Side-chain changes in a nanobody modeled against a biotin/lipoyl-containing protein

The target was a biotin/lipoyl-containing protein from Actinomycetes, or possibly one domain of it. The site examined was a surface formed by several strands and their neighboring loops. The binder was a 118-residue nanobody with three complementarity-determining regions (CDRs).

Target sequence: MEKHGTPSEFDASPTWRLVVAPFKGIVKQSAVRAGDTLAPGTEVAVVESHRDRQPVTVPHGGTVVEWLVEDGDPVAPGMPLLRIHPQGAV

Starting nanobody sequence: QVQLVESGGGLVQAGGSLRLSCVVSGSIGNKYLVGWYRQAPGKQRELVAAIFYSGKTIYVDSVKGRFTISKDNAKKTVYLQMNSLKPEDTADYFCNLIWYSSSIKEVWGQGTQVTVSS

A model of the two together, with the target as the first chain:
Amino acid sequence: MEKHGTPSEFDASPTWRLVVAPFKGIVKQSAVRAGDTLAPGTEVAVVESHRDRQPVTVPHGGTVVEWLVEDGDPVAPGMPLLRIHPQGAV
Amino acid sequence: QVQLVESGGGLVQAGGSLRLSCVVSGSIGNKYLVGWYRQAPGKQRELVAAIFYSGKTIYVDSVKGRFTISKDNAKKTVYLQMNSLKPEDTADYFCNLIWYSSSIKEVWGQGTQVTVSS
């Protein structure tokens, strides 16, 4: 019964992860775009508040699916900024 | 002064539906983010869904297809329609608003309890 590749071929919804804001602030996007493959540790954004700037990185890398915010948007802790496919191959 | 008033929580059977409302009072300009968060006993508060001023929406995986966030700009209200509720959806639900007015601002509602019985 098992057909190699067919279950994976029908998985049109990628297994993806959310890159989230670590702090409340204003998001400053990097130049990454949908379709880009990111190396582990790539910085994708900075979240700025009055006293702090914190880089947001993708520790395991992946392929960018879409931005979920626009540059300059307000963001809160835990809020998704970027959707990625964690394997980097897609 | 900006305030949020939540309503719509309650007790519901598994498989049932509830609609939460978050009414925004005050002036927040044209760039804002409203999020629904939830916190179950002993757990951290987590995002459930969010809607931007533009109408763009974000959902966490566990609620996709079951929950819908929407807004009515005329009523300054953000809704969370929760369908096909499960016992694991039981939590306090909080509305959160982030906006920019000379600096980044944030306000939380007081929360509304949702209890889903099996």
């Amino acid at each position: 019964m098992e057909k190699h590749g067919t279950p994976s071929e029908f998985d049109a919804s990628p297994t993806w992860r959310l890159v989230v804001a670590p702090f409340k602030g204003i998001v400053k996007q990097s130049a990454v775009r949908a379709g880009d493959t990111l190396a582990p540790g790539t910085e994708v954004a900075v979240v700025e508040s009055h006293r702090d700037r914190q880089p947001v990185t993708v520790p395991h890398g992946g392929t960018v699916v879409e931005w979920l915010v626009e540059d300059g948007d307000p963001v809160a802790p835990g809020m998704p900024l970027l959707r990625i496919h964690p394997q980097g191959a897609v | 002064q900006v305030q949020l008033v939540e309503s719509g929580g309650g007790l519901v059977q598994a498989g049932g539906s509830l609609r939460l409302s978050c009414v925004v009072s005050g002036s927040i300009g044209n760039k804002y983010l409203v999020g629904w968060y939830r916190q179950a006993p002993g757990k951290q508060r987590e995002l459930v869904a969010a809607i931007f001023y533009s109408g763009k929406t974000i959902y966490v995986d566990s609620v996709k297809g079951r929950f819908t966030i929407s807004k009515d700009n005329a009523k300054k209200t953000v809704y969370l329609q929760m369908n096909s509720l499960k016992p694991e959806d039981t939590a306090d639900y909080f509305c959160n608003l982030i906006w920019y007015s000379s600096s980044i601002k944030e306000v939380w509602g007081q929360g509304t309890q949702v209890t889903v019985s099996s």

Residues were numbered sequentially along each chain, not by an antibody scheme. All structures and all effects of sequence changes were inferred from computation, and none was measured. Each trial altered the best nanobody so far, termed the current lead, and was compared with it. The starting design could not be placed reliably on the target, so it had no defined contacts.

Trial 1 introduced Phe52→Val/Ile98→Trp, and the predicted binding call was no change. Val52 in CDR2 rested on target Pro74, while Trp98 in CDR3 spread across target Lys24, Gly25, Ile26, Pro74 and Val75. A broad indole ring can cover such a largely nonpolar patch, but these contacts brought no evident advantage, and the starting design remained the current lead.

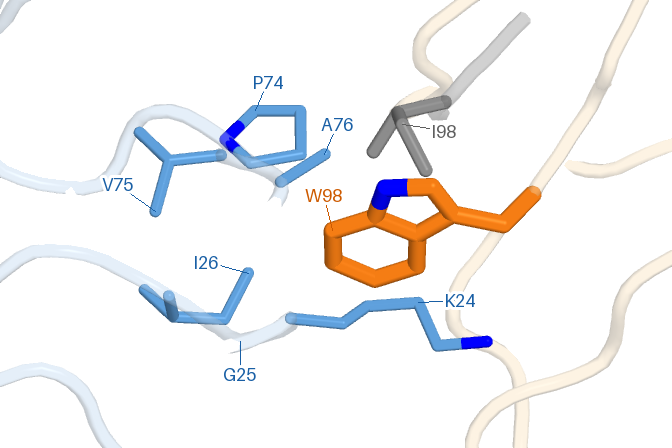
Ile98→Trp near target Lys24, Gly25, Ile26, Pro74 and Val75, with the old side chain in gray, the new one in orange and target residues in blue. Throughout, dashed lines are the polar contacts of just the one model drawn; the text counts only contacts that most of the models share.

In trial 2, modeling suggested that Ser103→Glu left affinity about the same. The change added a negative charge to CDR3, but the binding position remained uncertain and no partner could be assigned to the glutamate. It was not retained.

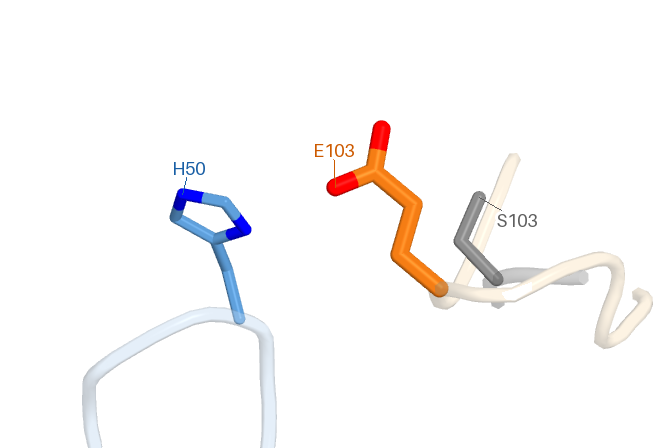
Ser103→Glu shown with target His50.

If Ile104→Leu (trial 3) were tested, it would be expected to come out level with the current lead. The new CDR3 leucine lay against target Lys24, Gly25 and Ile26. Moving a branch point preserves side-chain size and hydrophobicity, which may explain the similar result. Ile104 was kept.

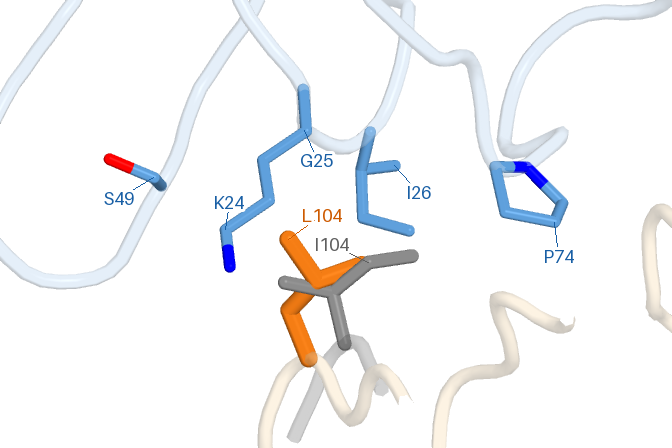
Ile104→Leu near target Lys24, Gly25 and Ile26.

The binder with Tyr32→Ser/Trp99→Met (trial 4) was predicted to bind about as avidly as the current lead. Ser32 in CDR1 only grazed target Pro74, and Met99 in CDR3 made no consistent contact. Neither position appeared central to this modeled interface, and the pair was set aside.

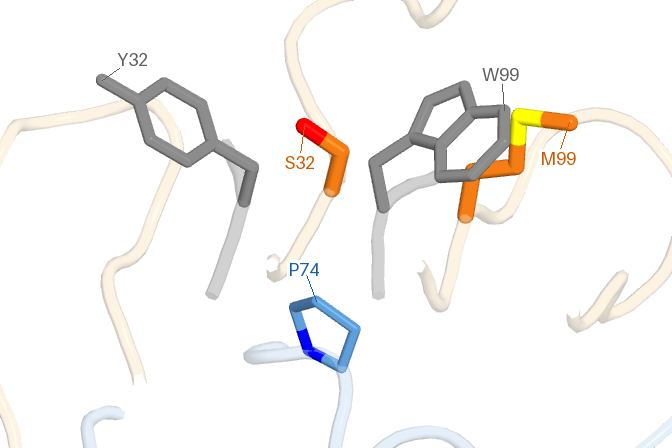
Tyr32→Ser/Trp99→Met shown with target Pro74.

For Phe52→Ala/Glu106→Leu in trial 5, the computed binding call was a loss. The changes removed an aromatic ring from CDR2 and a negative charge from CDR3. Neither the variant nor its parent had a dependable placement, so contacts could not explain the loss or assign it to either change. Both were discarded.

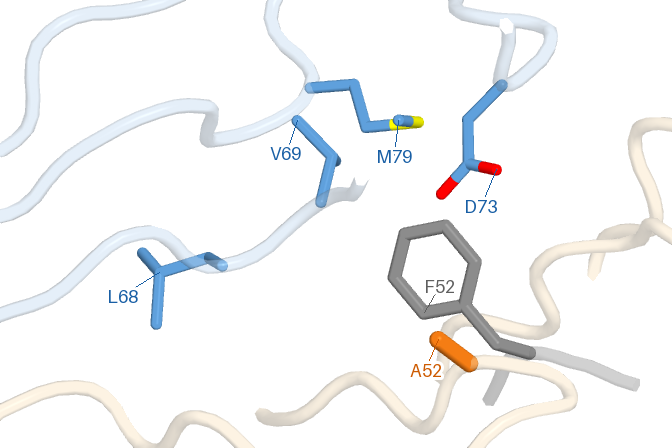
Phe52→Ala near target Leu68, Val69, Asp73 and Met79.

In trial 6, modeling suggested that, upon Ile98→Leu/Ser102→Asp, the binder gained affinity for the target. Where no contacts had been definable, Leu98 now lay against target Lys24 and Ala76, while Asp102, also in CDR3, had no persistent partner. Leucine branches farther from the backbone than isoleucine and may have fitted better beside the lysine's aliphatic stem and the alanine methyl group. An indirect effect of Asp102 was also possible, since neither change was tried alone. Both were carried forward in the current lead.

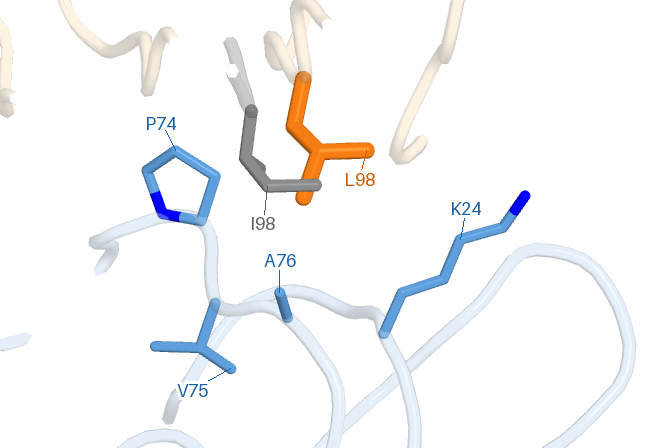
Ile98→Leu near target Lys24, Pro74, Val75 and Ala76.

If Tyr53→Leu (trial 7) were tested, it would be expected to fall behind the current lead. Tyr53 in CDR2 had donated hydrogen bonding to target Glu70 and Asp73 and leaned against Asp73, whereas leucine made no lasting contact. The nanobody shifted, losing contacts of its Leu33 with target Val75 and its Ile104 with target Ser49. Binder Lys56 moved its backbone hydrogen bond from target Leu68 to Trp67. Leucine offers no donor to carboxylates, which probably accounted for the loss, and Tyr53 was kept.

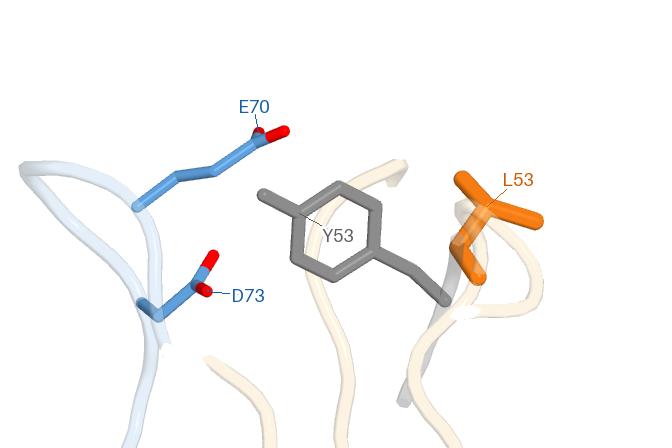
Tyr53→Leu near target Glu70 and Asp73.

The binder with Leu33→Phe/Lys56→Leu (trial 8) was predicted to bind far less avidly than the current lead. Leu33 in CDR1 had nestled against target Pro74, Val75 and Met79, and Lys56 in CDR2 had hydrogen-bonded to the backbone of target Leu68. The variant could no longer be positioned with confidence. Phenylalanine may have crowded the nonpolar patch, and leucine could not replace the lysine's hydrogen bond, but the two effects were not separable. The pair was rejected.

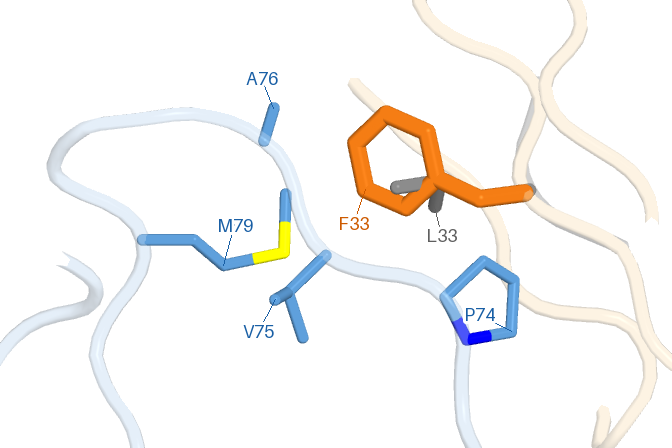
Leu33→Phe near target Pro74, Val75, Ala76 and Met79, with the variant laid onto the earlier design's pose.

The predicted binding call for Phe52→Gln in trial 9 was a gain. Phe52 had made packing contacts with target Val69, Asp73 and Met79. Glutamine instead formed hydrogen bonds to Asp73 and the backbone of Pro74. As the nanobody repositioned, its CDR1 residue Lys31 gained salt bridges with target Glu70 and Asp73, and its Leu33 reached target Ala76. Contacts of binder Leu98 with Ala76 and binder Ile104 with Pro74 were lost. The amide probably satisfied polar groups that a phenyl ring could only cover, and this variant became the current lead.

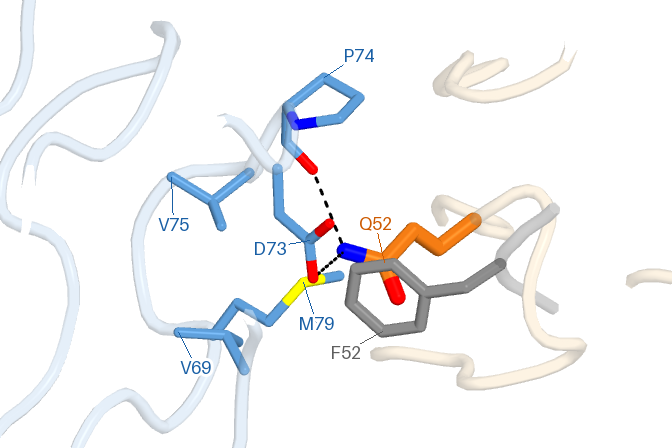
Phe52→Gln near target Val69, Asp73, Pro74 and Met79.

In trial 10, modeling suggested that Tyr32→His/Leu98→Gly caused a large loss of affinity. Tyr32 had only brushed target Pro74, but Leu98 had covered target Lys24, Gly25, Ile26 and Pro74. No reliable binding position remained after the changes. Glycine removes that nonpolar bulk and loosens the backbone, making it the likelier cause, although a contribution from histidine could not be excluded. Neither change was kept.

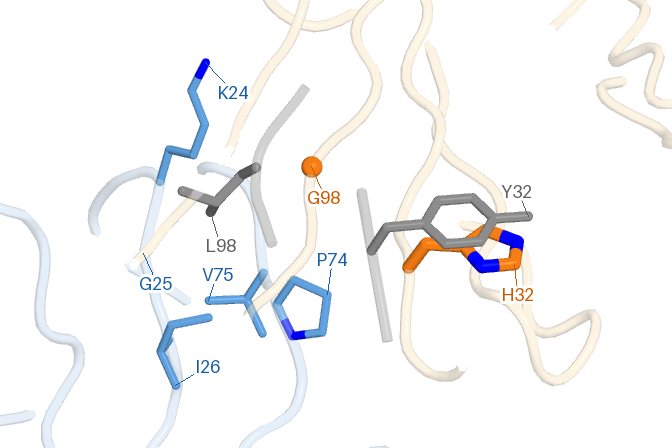
Tyr32→His/Leu98→Gly near target Lys24, Gly25, Ile26 and Pro74.

If Leu33→Val (trial 11) were tested, it would be expected to come out ahead of the current lead. Leucine had touched target Pro74, Val75 and Ala76, and valine kept the Pro74 and Val75 contacts. Binder Lys31 lost a hydrogen bond to the backbone of target Asp71 but settled against Pro74, while binder Gln52 gained contact with target Met79. The shorter side chain may have let its neighbors approach more closely, a reading also compatible with the result for the phenylalanine-containing variant. Val33 was adopted into the current lead.

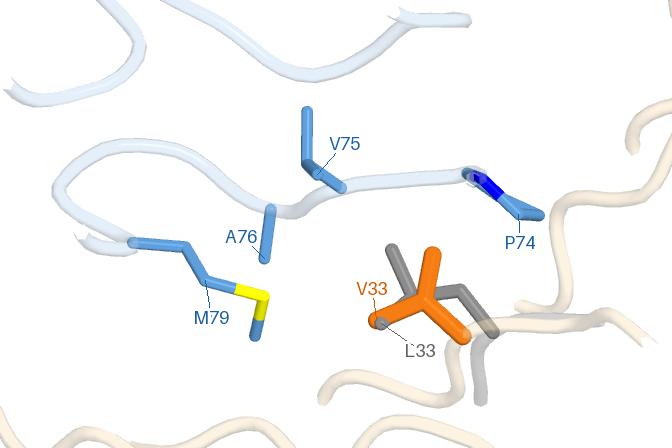
Leu33→Val near target Pro74, Val75, Ala76 and Met79.

The binder with Gln52→Tyr (trial 12) was predicted to bind much less avidly than the current lead. Tyrosine preserved a hydrogen bond to the target Pro74 backbone and lay against Val69, Asp73 and Pro74, but lacked glutamine's hydrogen bond to Asp73 and contact with Met79. The nanobody moved, separating its Lys31, Val33 and framework Leu47 from target Pro74, Val75 and Pro77, respectively. New contacts, including binder Ile58 with target Pro80, did not compensate. The rigid ring apparently could not reproduce the amide's geometry, and Gln52 stayed.

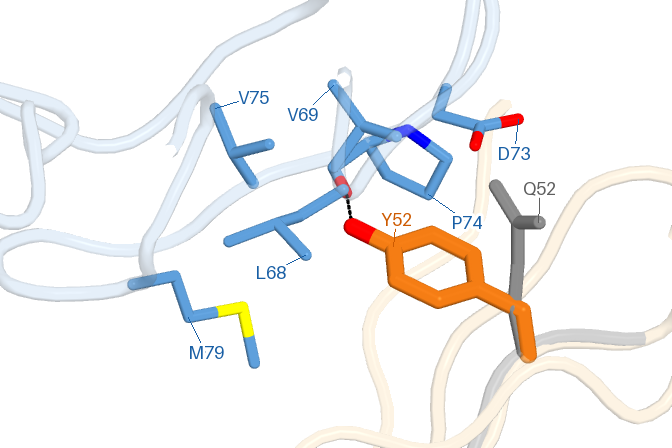
Gln52→Tyr near target Val69, Asp73, Pro74 and Met79, with the old binder laid onto the new pose.

For Ile58→Ala in trial 13, the computed binding call was a large loss. Ile58 in CDR2 had rested on target Gly78 and Met79, whereas alanine touched Pro80 in a displaced complex. Binder Val33 and Leu47 picked up contact with Met79, but binder Lys31 lost its salt bridges with target Glu70 and Asp73 and its contact with Pro74. The isoleucine's bulk therefore seemed to support an orientation on which distant charge pairs depended. The change was dropped.

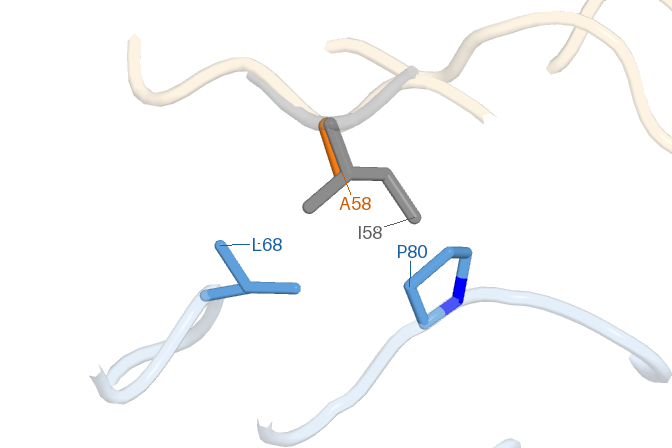
Ile58→Ala near target Leu68 and Pro80, with the old binder laid onto the new pose.

In trial 14, modeling suggested that, upon Gln52→Tyr/Ser103→Glu, the binder lost affinity. Tyr52 again kept the hydrogen bond to the target Pro74 backbone but not that to Asp73, and the accompanying shift broke the same Lys31, Val33 and Leu47 contacts as in trial 12. Glu103 made marginal contact with target His50, where serine had had no regular partner. The loss was smaller than with Tyr52 alone, suggesting some offset by glutamate, though so faint a contact did not clearly explain it. The current lead was unchanged.

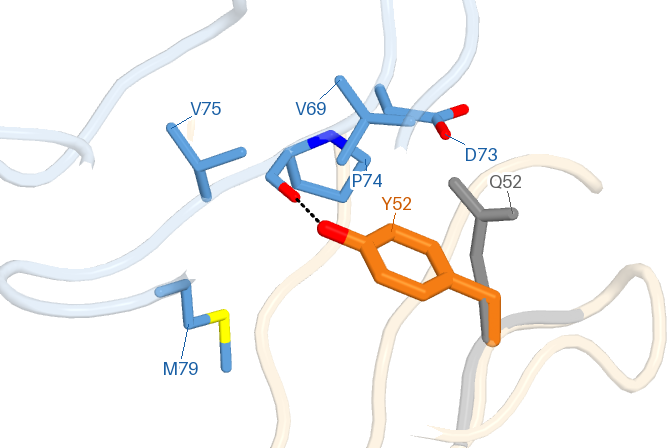
Gln52→Tyr near target Val69, Asp73, Pro74 and Met79, with the old binder laid onto the new pose.

If Tyr53→Thr (trial 15) were tested, it would be expected to finish far behind the current lead. Tyr53 had both pressed against and hydrogen-bonded to target Asp73, whereas threonine made no sustained contact. The nanobody shifted, again losing the contacts of Lys31, Val33 and Leu47 with target Pro74, Val75 and Pro77. Together with the leucine result, this implied that the position needed both reach and a hydrogen-bond donor, since threonine carries a hydroxyl but is short. Tyrosine was retained.

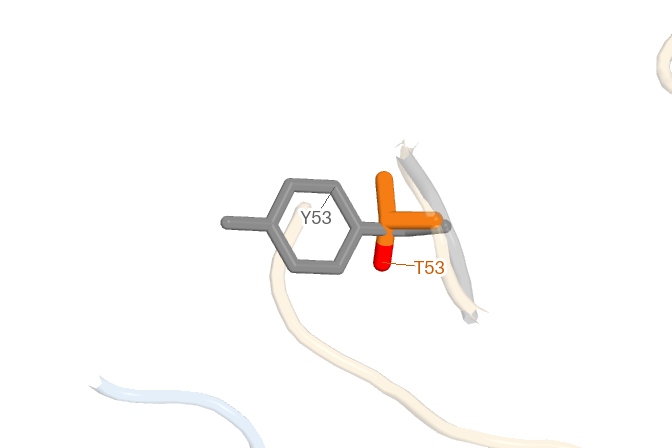
Tyr53→Thr with the old binder laid onto the new pose and no target residue close enough to be drawn.

The binder with Tyr32→Phe (trial 16) was predicted to bind about as avidly as the current lead. Both rings only skimmed target Pro74, so the tyrosine hydroxyl appeared to contribute little. The change was not adopted.

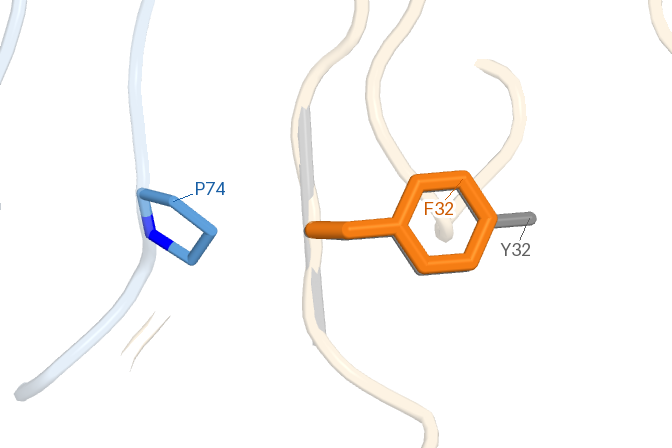
Tyr32→Phe shown with target Pro74.

The best design overall was that of trial 11, carrying Leu33→Val/Phe52→Gln/Ile98→Leu/Ser102→Asp. It was predicted to bind far better than the starting design, and its interface was modeled with confidence.

Final nanobody sequence: QVQLVESGGGLVQAGGSLRLSCVVSGSIGNKYVVGWYRQAPGKQRELVAAIQYSGKTIYVDSVKGRFTISKDNAKKTVYLQMNSLKPEDTADYFCNLLWYSDSIKEVWGQGTQVTVSS

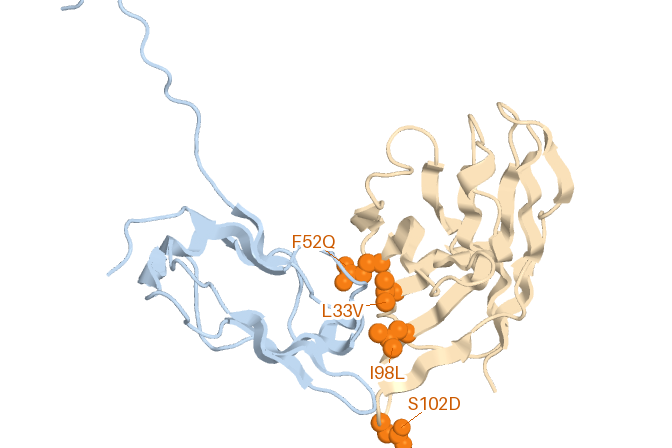
The whole final complex, with the target in pale blue, the binder in pale orange and side chains that differ from the start as orange spheres.

The predictions favored a binder that met the target's acidic Glu70 and Asp73 with a positive charge and well-placed donors. Binder Lys31 supplied the salt bridges, Tyr53 reached Asp73, and Gln52 linked Asp73 with the Pro74 backbone. Around these, the models favored aliphatic side chains of matched size: compact Val33 on target Pro74 and Val75, Ile58 on Gly78 and Met79, and Leu98 on Lys24, Gly25 and Pro74.

Other binder residues completed the modeled interface without their contributions being isolated. Leu47 lay on target Pro77, Tyr100 on Ile26 and Asn96 on Lys24, which also formed a salt bridge with binder Glu106. Binder Ile104 contacted target Ile26, Glu48, Ser49 and His50, with a backbone hydrogen bond to His50. Position 32 was peripheral and accepted phenylalanine. The predictions argued against aromatic rings at position 52, short or purely nonpolar residues at 53, and truncation at 58. Less certainly, because the evidence came from paired changes, they also disfavored added bulk at 33 and glycine at 98.